Engineering a nanobody against a DUF169 domain-containing protein

The target, a DUF169 domain-containing protein: MQPDPSKLIQRIGVEAPLIGFYDARDVSPFEPLVRVGAGESSCIFSFYANWMNGETLHLTRDSFGCRGAGSCLFGVVTRSPEAMVTFLVDEEGLKSSRELMRQWIDRRGSYHPEHPNLLVGPFRPDQYGNLKTVTFFVNPDQLSALILGANYHSGPDDPLPVMAPFGSGCSQLLPLFADLTVPRAIVGATDIAMRAWLPPNTLAFTVTKPMFERLCQLDERSFLYKPFLQRLRKARQTEPSVL

The starting nanobody: QVQLQESGGGLVQAGGSLRLSCAASGGTINNLLMAWFRQAPGKAREFAAGIFPAGDFTDYEDSVKGRFTISRDNAKNTMYLQMNSLKPEDTAVYYCAAARGPSGSGIRKESEYKYWGKGTQVTVSS

Backbone model:
């Protein structure tokens, strides 16, 4: 039985479409599609508005946008590791040393597509077999609820299910540092250089299929059904005041 | 295949105001970084102002901060530049530009913009 997120998203107040990341043989179920334009260098997060309007980003080895997405998603290397380190450390200052950045690049690896087509767009229950992850774009209240839900079944000896790894948006939406077969969640959209493409009060919460299933199965005993959550949501529904 | 067309340029006295428009066709601006660049006679084209589609993040070159306001109306598929307190140094051809995908650090980089208008002349007289 496929998980149904409708009660979860209704109760935490997520109105934006959930975003699936798919590895598929056939792209026709995902129409309408958008692609990275010829010769463009485009971060995957620049397609946020397309996803919110019901469009699906179609990525291939020949059309993947930026060099980071090419290497992370397809193993296509178009820039030397030294050039990447120079940009990420010397220009963007993202690690305290060039050696730390080289270690990160070397160990990040890449996703290995099963099919020619990677698709990022609205969650489609009929494509659950092709799904790799689901992403919630959320405000801090909604993120807090999802983190609580992700921990609902955890004991003190279990690995923490929620991670906030260093990385780019594409490596966060299809997390290279997480085992996709276990319940895990990633707090993402944390590449500060790309946050201009997102609403300011928005982060990504990306979950593996096992975690998505757990979240959809939160029951009436959980915080999701306790009265305080709805009181909080009601209190938040006024127009933002002048600070 | 977004196509950009500027309008609203002209002659204005120092201290005056103009509002430039950039109308897009052949595609939507909803998911594009939009910017105004300007080229004074004999000089390189330079960034004036830019605006991202989500969160209303804007950036301005120092010499125009506080005087120019960039805005967008996605329903009309149009970007605007409100130019107040104009100075003779603002005399230039103003170009509308659009890009998908650059980081926030790329907003001022001319090479990041794929789509360009033909420009509109703004002349500020003493």
């Amino acid at each position: 039985m496929q998980p149904d997120p409708s009660k979860l998203i209704q109760r935490i107040g997520v109105e934006a479409p959930l975003i699936g990341f798919y590895d598929a043989r056939d792209v026709s179920p995902f129409e309408p599609l958008v692609r990275v334009g010829a010769g463009e260098s485009s971060c995957i997060f620049s397609f946020y508005a397309n996803w919110m309007n019901g469009e699906t980003l179609h990525l291939t080895r020949d059309s993947f946008g930026c060099r980071g997405a090419g290497s992370c998603l397809f193993g296509v290397v178009t820039r030397s590791p030294e050039a990447m380190v120079t940009f990420l450390v010397d220009e963007e200052g993202l690690k305290s040393s060039r050696e730390l950045m080289r270690q990160w690049i070397d160990r990040r690896g890449s996703y290995h597509p099963e099919h020619p087509n990677l698709l990022v767009g609205p969650f489609r229950p009929d494509q659950y077999g092709n799904l790799k992850t689901v992403t919630f774009f959320v405000n801090p209240d909604q993120l807090s609820a999802l983190i609580l839900g992700a921990n609902y079944h955890s004991g003190p000896d279990d690995p923490l299910p929620v991670m906030a790894p260093f990385g780019s948006g594409c490596s966060q939406l299809l997390p290279l540092f997480a085992d996709l077969t276990v319940p895990r969640a990633i707090v993402g959209a944390t590449d500060i250089a790309m946050r201009a493409w997102l609403p300011p009060n928005t982060l990504a919460f990306t979950v593996t299929k096992p975690m998505f299933e757990r979240l959809c199965q939160l029951d009436e005993r959980s915080f999701l059904y306790k009265p305080f959550l709805q009181r909080l949501r009601k209190a938040r529904q006024t127009e933002p005041s002048v600070l | 295949q977004v196509q950009l067309q500027e309008s609203g340029g002209g002659l204005v006295q120092a201290g005056g105001s103009l509002r430039l428009s950039c109308a897009a066709s052949g595609g939507t601006i909803n998911n594009l970084l939009m910017a105004w660049f300007r080229q004074a006679p004999g000089k390189a084209r330079e960034f004036a102002a830019g605006i991202f589609p989500a969160g209303d993040f804007t950036d301005y070159e120092d010499s125009v901060k506080g005087r120019f306001t960039i805005s967008r109306d996605n329903a009309k598929n149009t970007m605007y530049l409100q130019m107040n307190s104009l100075k003779p140094e603002d005399t230039a051809v103003y170009y509308c530009a659009a890009a998908r995908g650059p980081s926030g650090s790329g907003i001022r980089k001319e090479s990041e913009y794929k789509y360009w208008g033909k420009g509109t002349q703004v002349t500020v007289s003493s």

The site includes target residues 37 to 50, a patch around Glu92, and the stretch from Ala193 to Pro199. All structures and binding effects described here are computed, not measured. Residues are numbered sequentially along each chain, without an antibody numbering scheme.

All three binding loops take part. The binder's Leu33 (CDR1), Phe52 and Pro53 (CDR2) gather around target Trp197. In CDR3, Arg100 reaches target Ser42, Ser46, Phe47 and Asn50, while the backbones of Pro102 and Gly104 hydrogen-bond to target Trp197 and Ala193, respectively. Each trial swaps binder residues in the best design so far, called the baseline.

Trial 1 swaps Phe52 to Ala and Ser103 to Trp, and the predicted consequence is greatly weakened binding. Phe52 normally lies against target Ala196 and Trp197, and Ser103 against target Ala193. The variant cannot be placed reliably on the target. Removing one ring may leave a gap, while adding another may crowd CDR3.

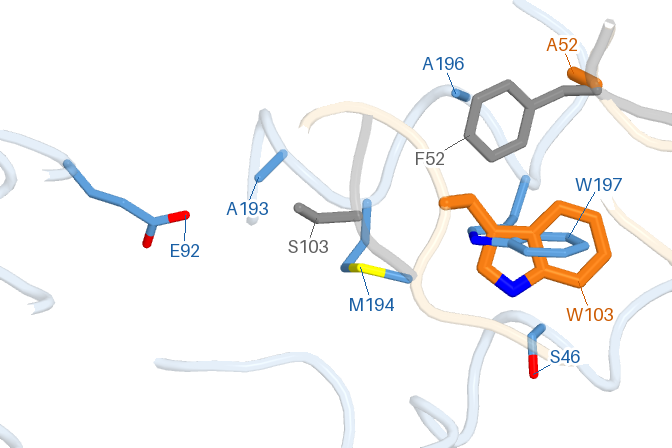
Ser103 to Trp and Phe52 to Ala are overlaid on the baseline pose near target Ala193 and Trp197, with old side chains gray, new ones orange and target residues blue. Each close-up shows one of several predicted models, with close polar atoms joined by dashes; the discussion ignores those that don't recur across predictions.

Trial 2, Asn30 to Lys with Ala54 to His, is predicted to be affinity-neutral. Neither original residue holds a steady contact. Lys30 only grazes target Asn53, whereas His54 settles against target Trp197, Leu198 and Pro199, and CDR3 gains contacts with target Ser46 and Glu92. These additions bring no clear benefit, and the baseline stays.

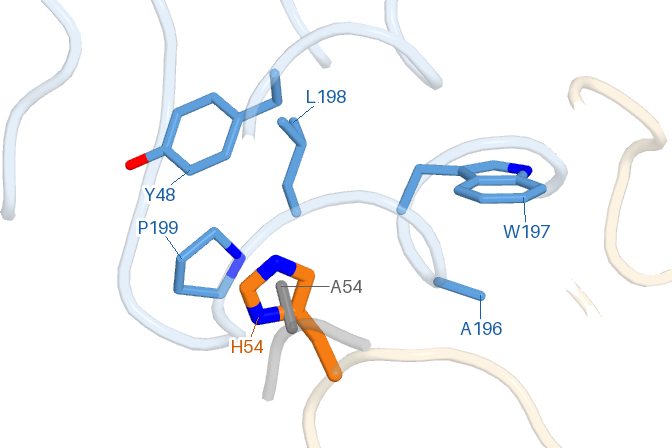
Ala54 to His is shown beside target Trp197, Leu198 and Pro199.

In trial 3, with Ala54 to Val, Arg100 to Leu and Gly101 to Lys, computed affinity falls far below the baseline. No dependable pose emerges. Leucine cannot reproduce arginine's side-chain hydrogen bonds to target Asn50 and the Ser46 backbone. Gly101 skims target Ser42, Cys43 and Trp197, among others, so lysine may also lack room.

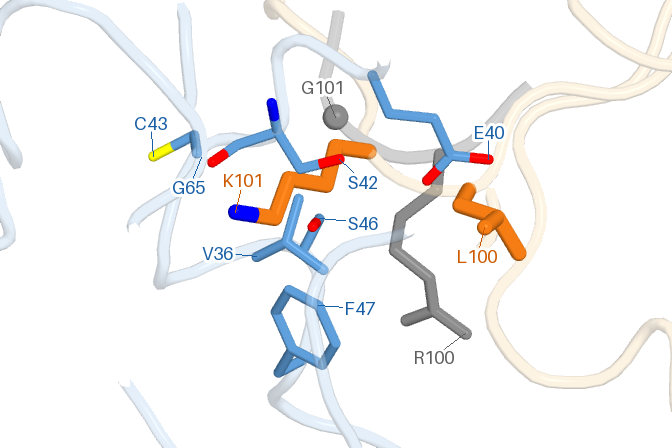
Arg100 to Leu and Gly101 to Lys are overlaid on the baseline pose near target Ser42, Cys43 and Ser46.

Trial 4 swaps Leu33 to Phe, Pro102 to Gln and Tyr115 to Asn, with much weaker predicted binding as the result. In the baseline, the first two touch target Trp197 and Tyr115 hydrogen-bonds to target Glu40. The new contacts are uncertain, but a bulkier ring, a looser loop or a shorter reach could each be responsible.

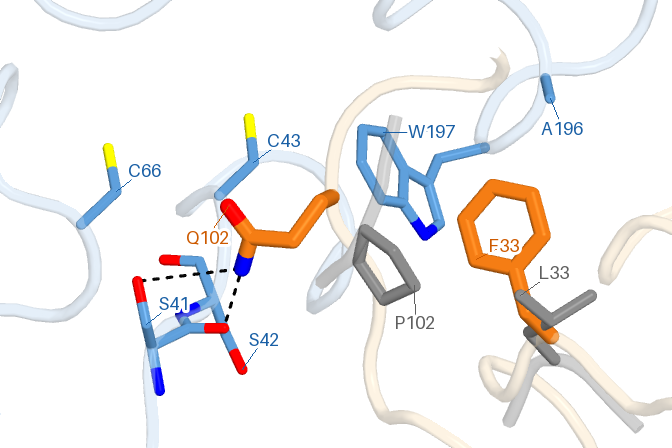
Pro102 to Gln and Leu33 to Phe appear with target Ser42, Ala196 and Trp197.

Trial 5, combining Gly55 to Asp, Arg100 to Gln and Gly101 to Arg, is modelled as strongly affinity-reducing. Gly55 has no steady contact to lose, while the other swaps alter Arg100's hydrogen-bonding group and again put a long, charged residue at 101. Without a credible pose, their effects cannot be separated.

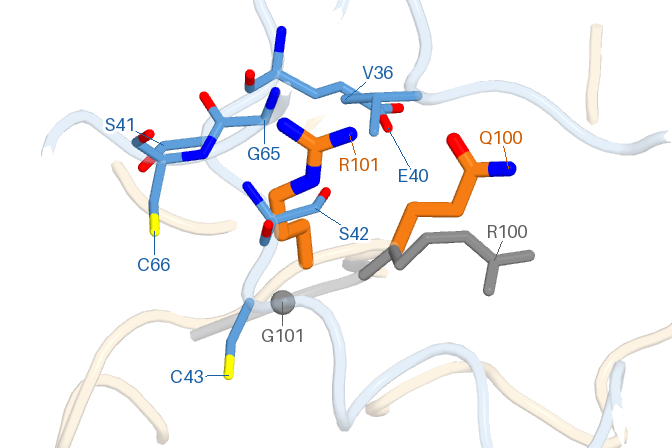
Gly101 to Arg and Arg100 to Gln are overlaid on the baseline pose near target Glu40, Ser42 and Cys43.

In trial 6, with Asn31 to Pro, Pro53 to Val and Lys114 to Arg, affinity declines steeply in silico. Originally, Asn31 hydrogen-bonds to target Asn50, Pro53 rests on target Trp197, and Lys114 touches target Ala38 and Glu40. The variant's placement is unresolved. Because proline restricts the backbone, adding one and removing another may reshape both CDR1 and CDR2.

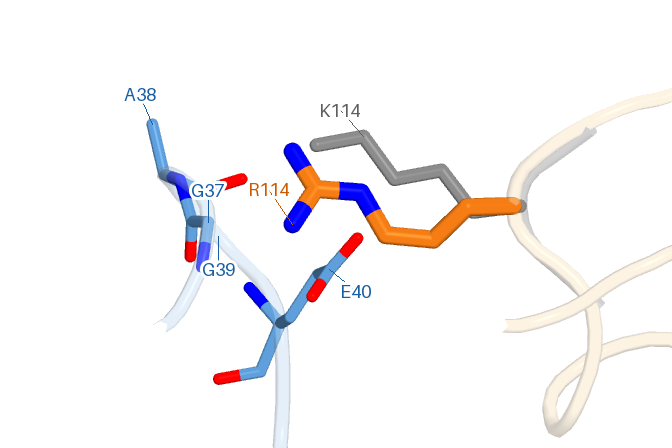
Lys114 to Arg is overlaid on the baseline pose beside target Ala38 and Glu40.

Trial 7 swaps Arg100 to Gly and Ser103 to Gly, and the expected consequence is far weaker binding. The side chains that meet target Phe47, Asn50 and Ala193 disappear, and no convincing complex forms. The glycines probably also make CDR3 more flexible and costlier to hold in place.

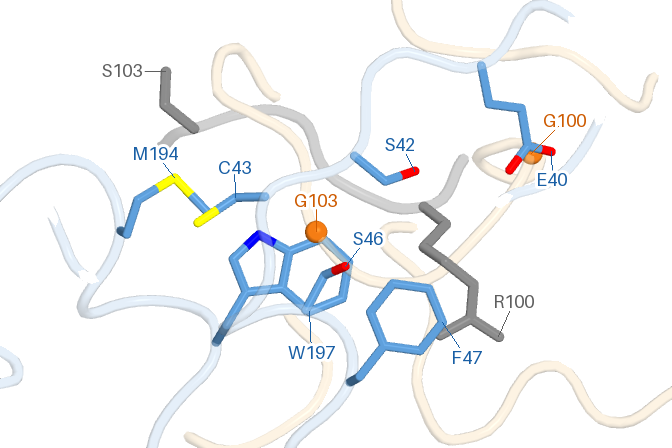
Arg100 to Gly and Ser103 to Gly are overlaid on the baseline pose near target Ser46, Phe47 and Met194.

Trial 8, Arg100 to Tyr with Lys109 to Asn, is predicted to be sharply affinity-reducing. A rigid ring is unlikely to match arginine's hydrogen bonds, and neutral asparagine cannot keep Lys109's salt bridge to target Glu91. The pose is too uncertain to confirm either explanation, and the starting design remains the baseline.

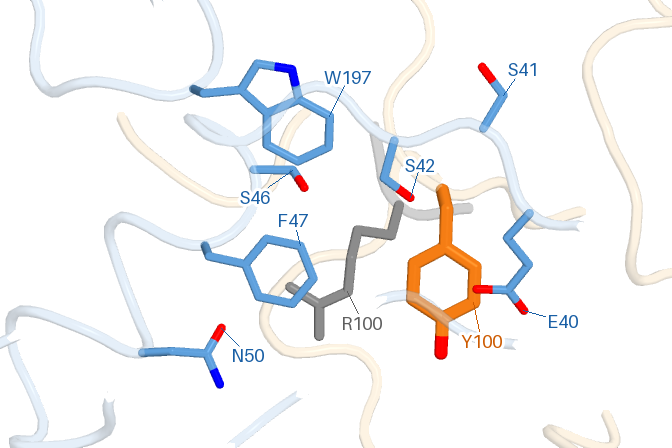
Arg100 to Tyr is shown among target Ser42, Ser46, Phe47 and Asn50.

In trial 9, with Arg100 to Gln and Ser105 to Asp, computed affinity improves over the baseline. Gln100 keeps the hydrogen bonds to target Ser42, Ser46 and Asn50, and lies against Ser46, Phe47 and Trp197. Ser105 only brushes target Glu92, and Asp105 has no lasting contact. A shorter, neutral amide may fit better at 100, although neither swap is tested alone. Glutamine's presence here suggests that trial 5 suffered from its other swaps. Both changes carry forward.

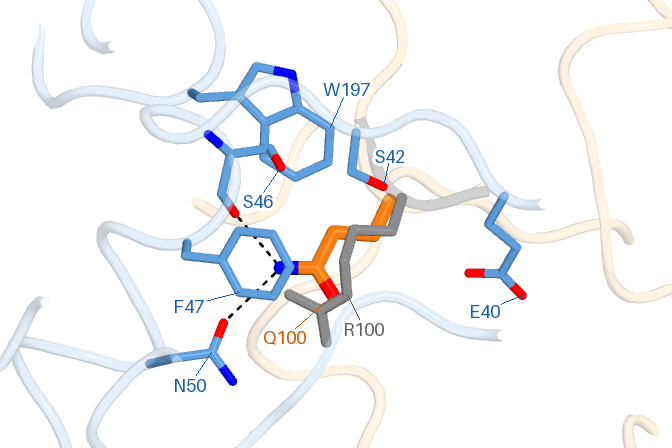
Arg100 to Gln is shown among target Ser46, Phe47, Asn50 and Trp197.

Trial 10 swaps Ala54 to Val and Phe57 to Thr, resulting in stronger predicted binding. Valine reaches target Tyr48, Trp197, Leu198 and Pro199, while Thr57 retains phenylalanine's contact with target Ala196. Elsewhere, Ser103 gains target Met194 and Gln100 loses its packing against target Ser46. Covering the hydrophobic patch plausibly helps, and valine may suit it better than the more polar histidine of trial 2, though Thr57 may contribute too. Both swaps join the baseline.

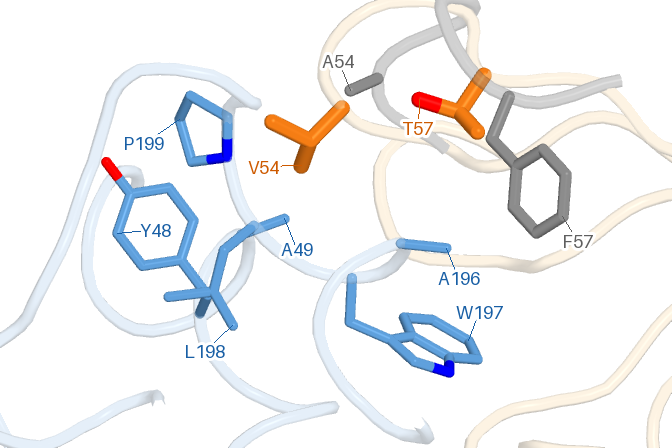
Ala54 to Val and Phe57 to Thr appear with target Tyr48 and Ala196 through Pro199.

Trial 11, Pro102 to Val with Gly104 to Ile, is modelled as affinity-neutral. The hydrogen bonds to target Trp197 and Ala193 survive, presumably because they use the binder's backbone. Ile104 adds packing on target Ala193 and Gln100 on target Trp197, but Ser103 loses target Met194. The effects may cancel, and neither swap is kept.

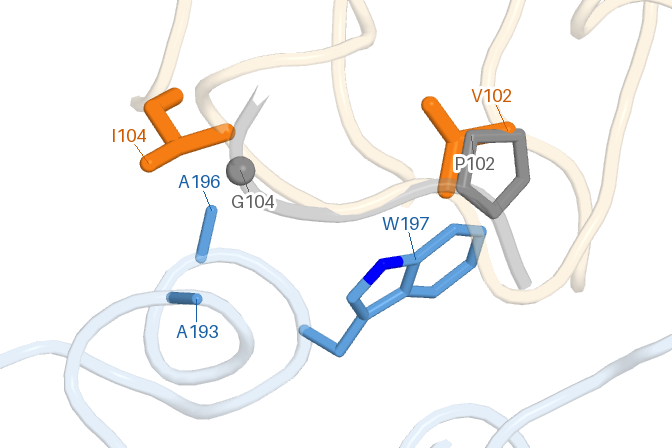
Gly104 to Ile and Pro102 to Val appear with target Ala193, Ala196 and Trp197.

In trial 12, with Pro102 to Val, Gly104 to Ile and Lys109 to Arg, affinity in silico is on par with the baseline. The contacts shift as in trial 11. Lys109 no longer engages the target steadily in this baseline, nor does arginine, which may explain why the extra swap matters little. The baseline is unchanged.

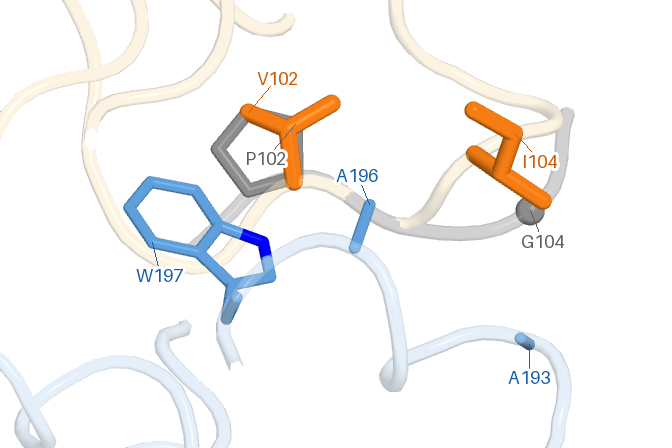
Gly104 to Ile and Pro102 to Val are shown in this variant beside target Ala193, Ala196 and Trp197.

Trial 13 swaps Pro53 to Asp, Val54 to Thr and Gln100 to Asp, and the predicted consequence is severely weakened binding. No reliable pose is found. The first two swaps bring charge and polarity to the hydrophobic surface around target Trp197. Aspartate at 100 is also shorter than glutamine, and its side chain cannot donate a hydrogen bond to the target's Ser46 backbone.

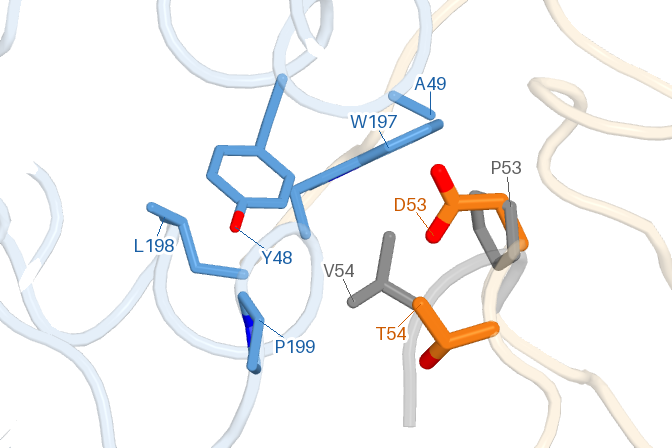
Val54 to Thr and Pro53 to Asp are overlaid on the baseline pose near target Tyr48, Trp197 and Pro199.

Trial 14, combining Ser103 to Pro, Gly104 to Ile and Gly106 to Leu, is predicted to be affinity-enhancing. Pro103 keeps serine's contacts with target Ala193 and Met194. Ile104 preserves the backbone hydrogen bond and adds packing on target Ala193 and Ala196, while Leu106 reaches target Phe87, which glycine does not. A stiffer loop with more hydrophobic contact may outweigh the new approach of Asp105 to the like-charged target Glu92. No single swap can claim the gain, and all three are kept.

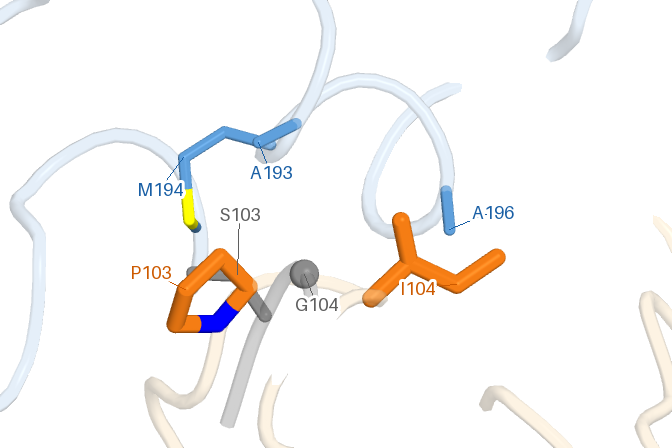
Ser103 to Pro and Gly104 to Ile appear with target Ala193, Met194 and Ala196.

This design is the best overall, with far better predicted binding than the start. It carries Val54, Thr57, Gln100, Pro103, Ile104, Asp105 and Leu106.

Its sequence: QVQLQESGGGLVQAGGSLRLSCAASGGTINNLLMAWFRQAPGKAREFAAGIFPVGDTTDYEDSVKGRFTISRDNAKNTMYLQMNSLKPEDTAVYYCAAAQGPPIDLIRKESEYKYWGKGTQVTVSS

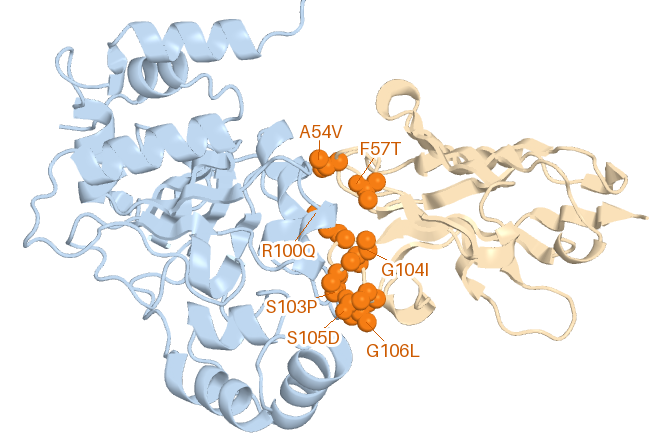
The final complex shows the target in pale blue and the binder in pale orange, with side chains changed from the start as orange spheres.

The predictions favor a binder that surrounds target Trp197 with nonpolar side chains: Leu33, Phe52, Pro53 and Pro102, with Val54 extending the cover to target Tyr48, Leu198 and Pro199. Binder position 57 need not be aromatic. At 100 they favor a polar side chain able to hydrogen-bond to target Ser46 and Asn50, with glutamine in the best designs, followed by glycine at 101. Further along CDR3, they favor Pro103, Ile104 and Leu106 together, covering target Ala193, Met194, Ala196 and Phe87. At the edge, the binder's Asn31 meets target Ala49 and Asn50, and positive Lys114 pairs with target Glu40.

The predictions disfavor long, charged residues at 101, polar replacements at 53 and 54 together, loss of the ring at 52 alongside added bulk at 103, and leucine, glycine, tyrosine or aspartate at 100. Each of these warnings comes from combined swaps, so it marks a likely risk without isolating a cause.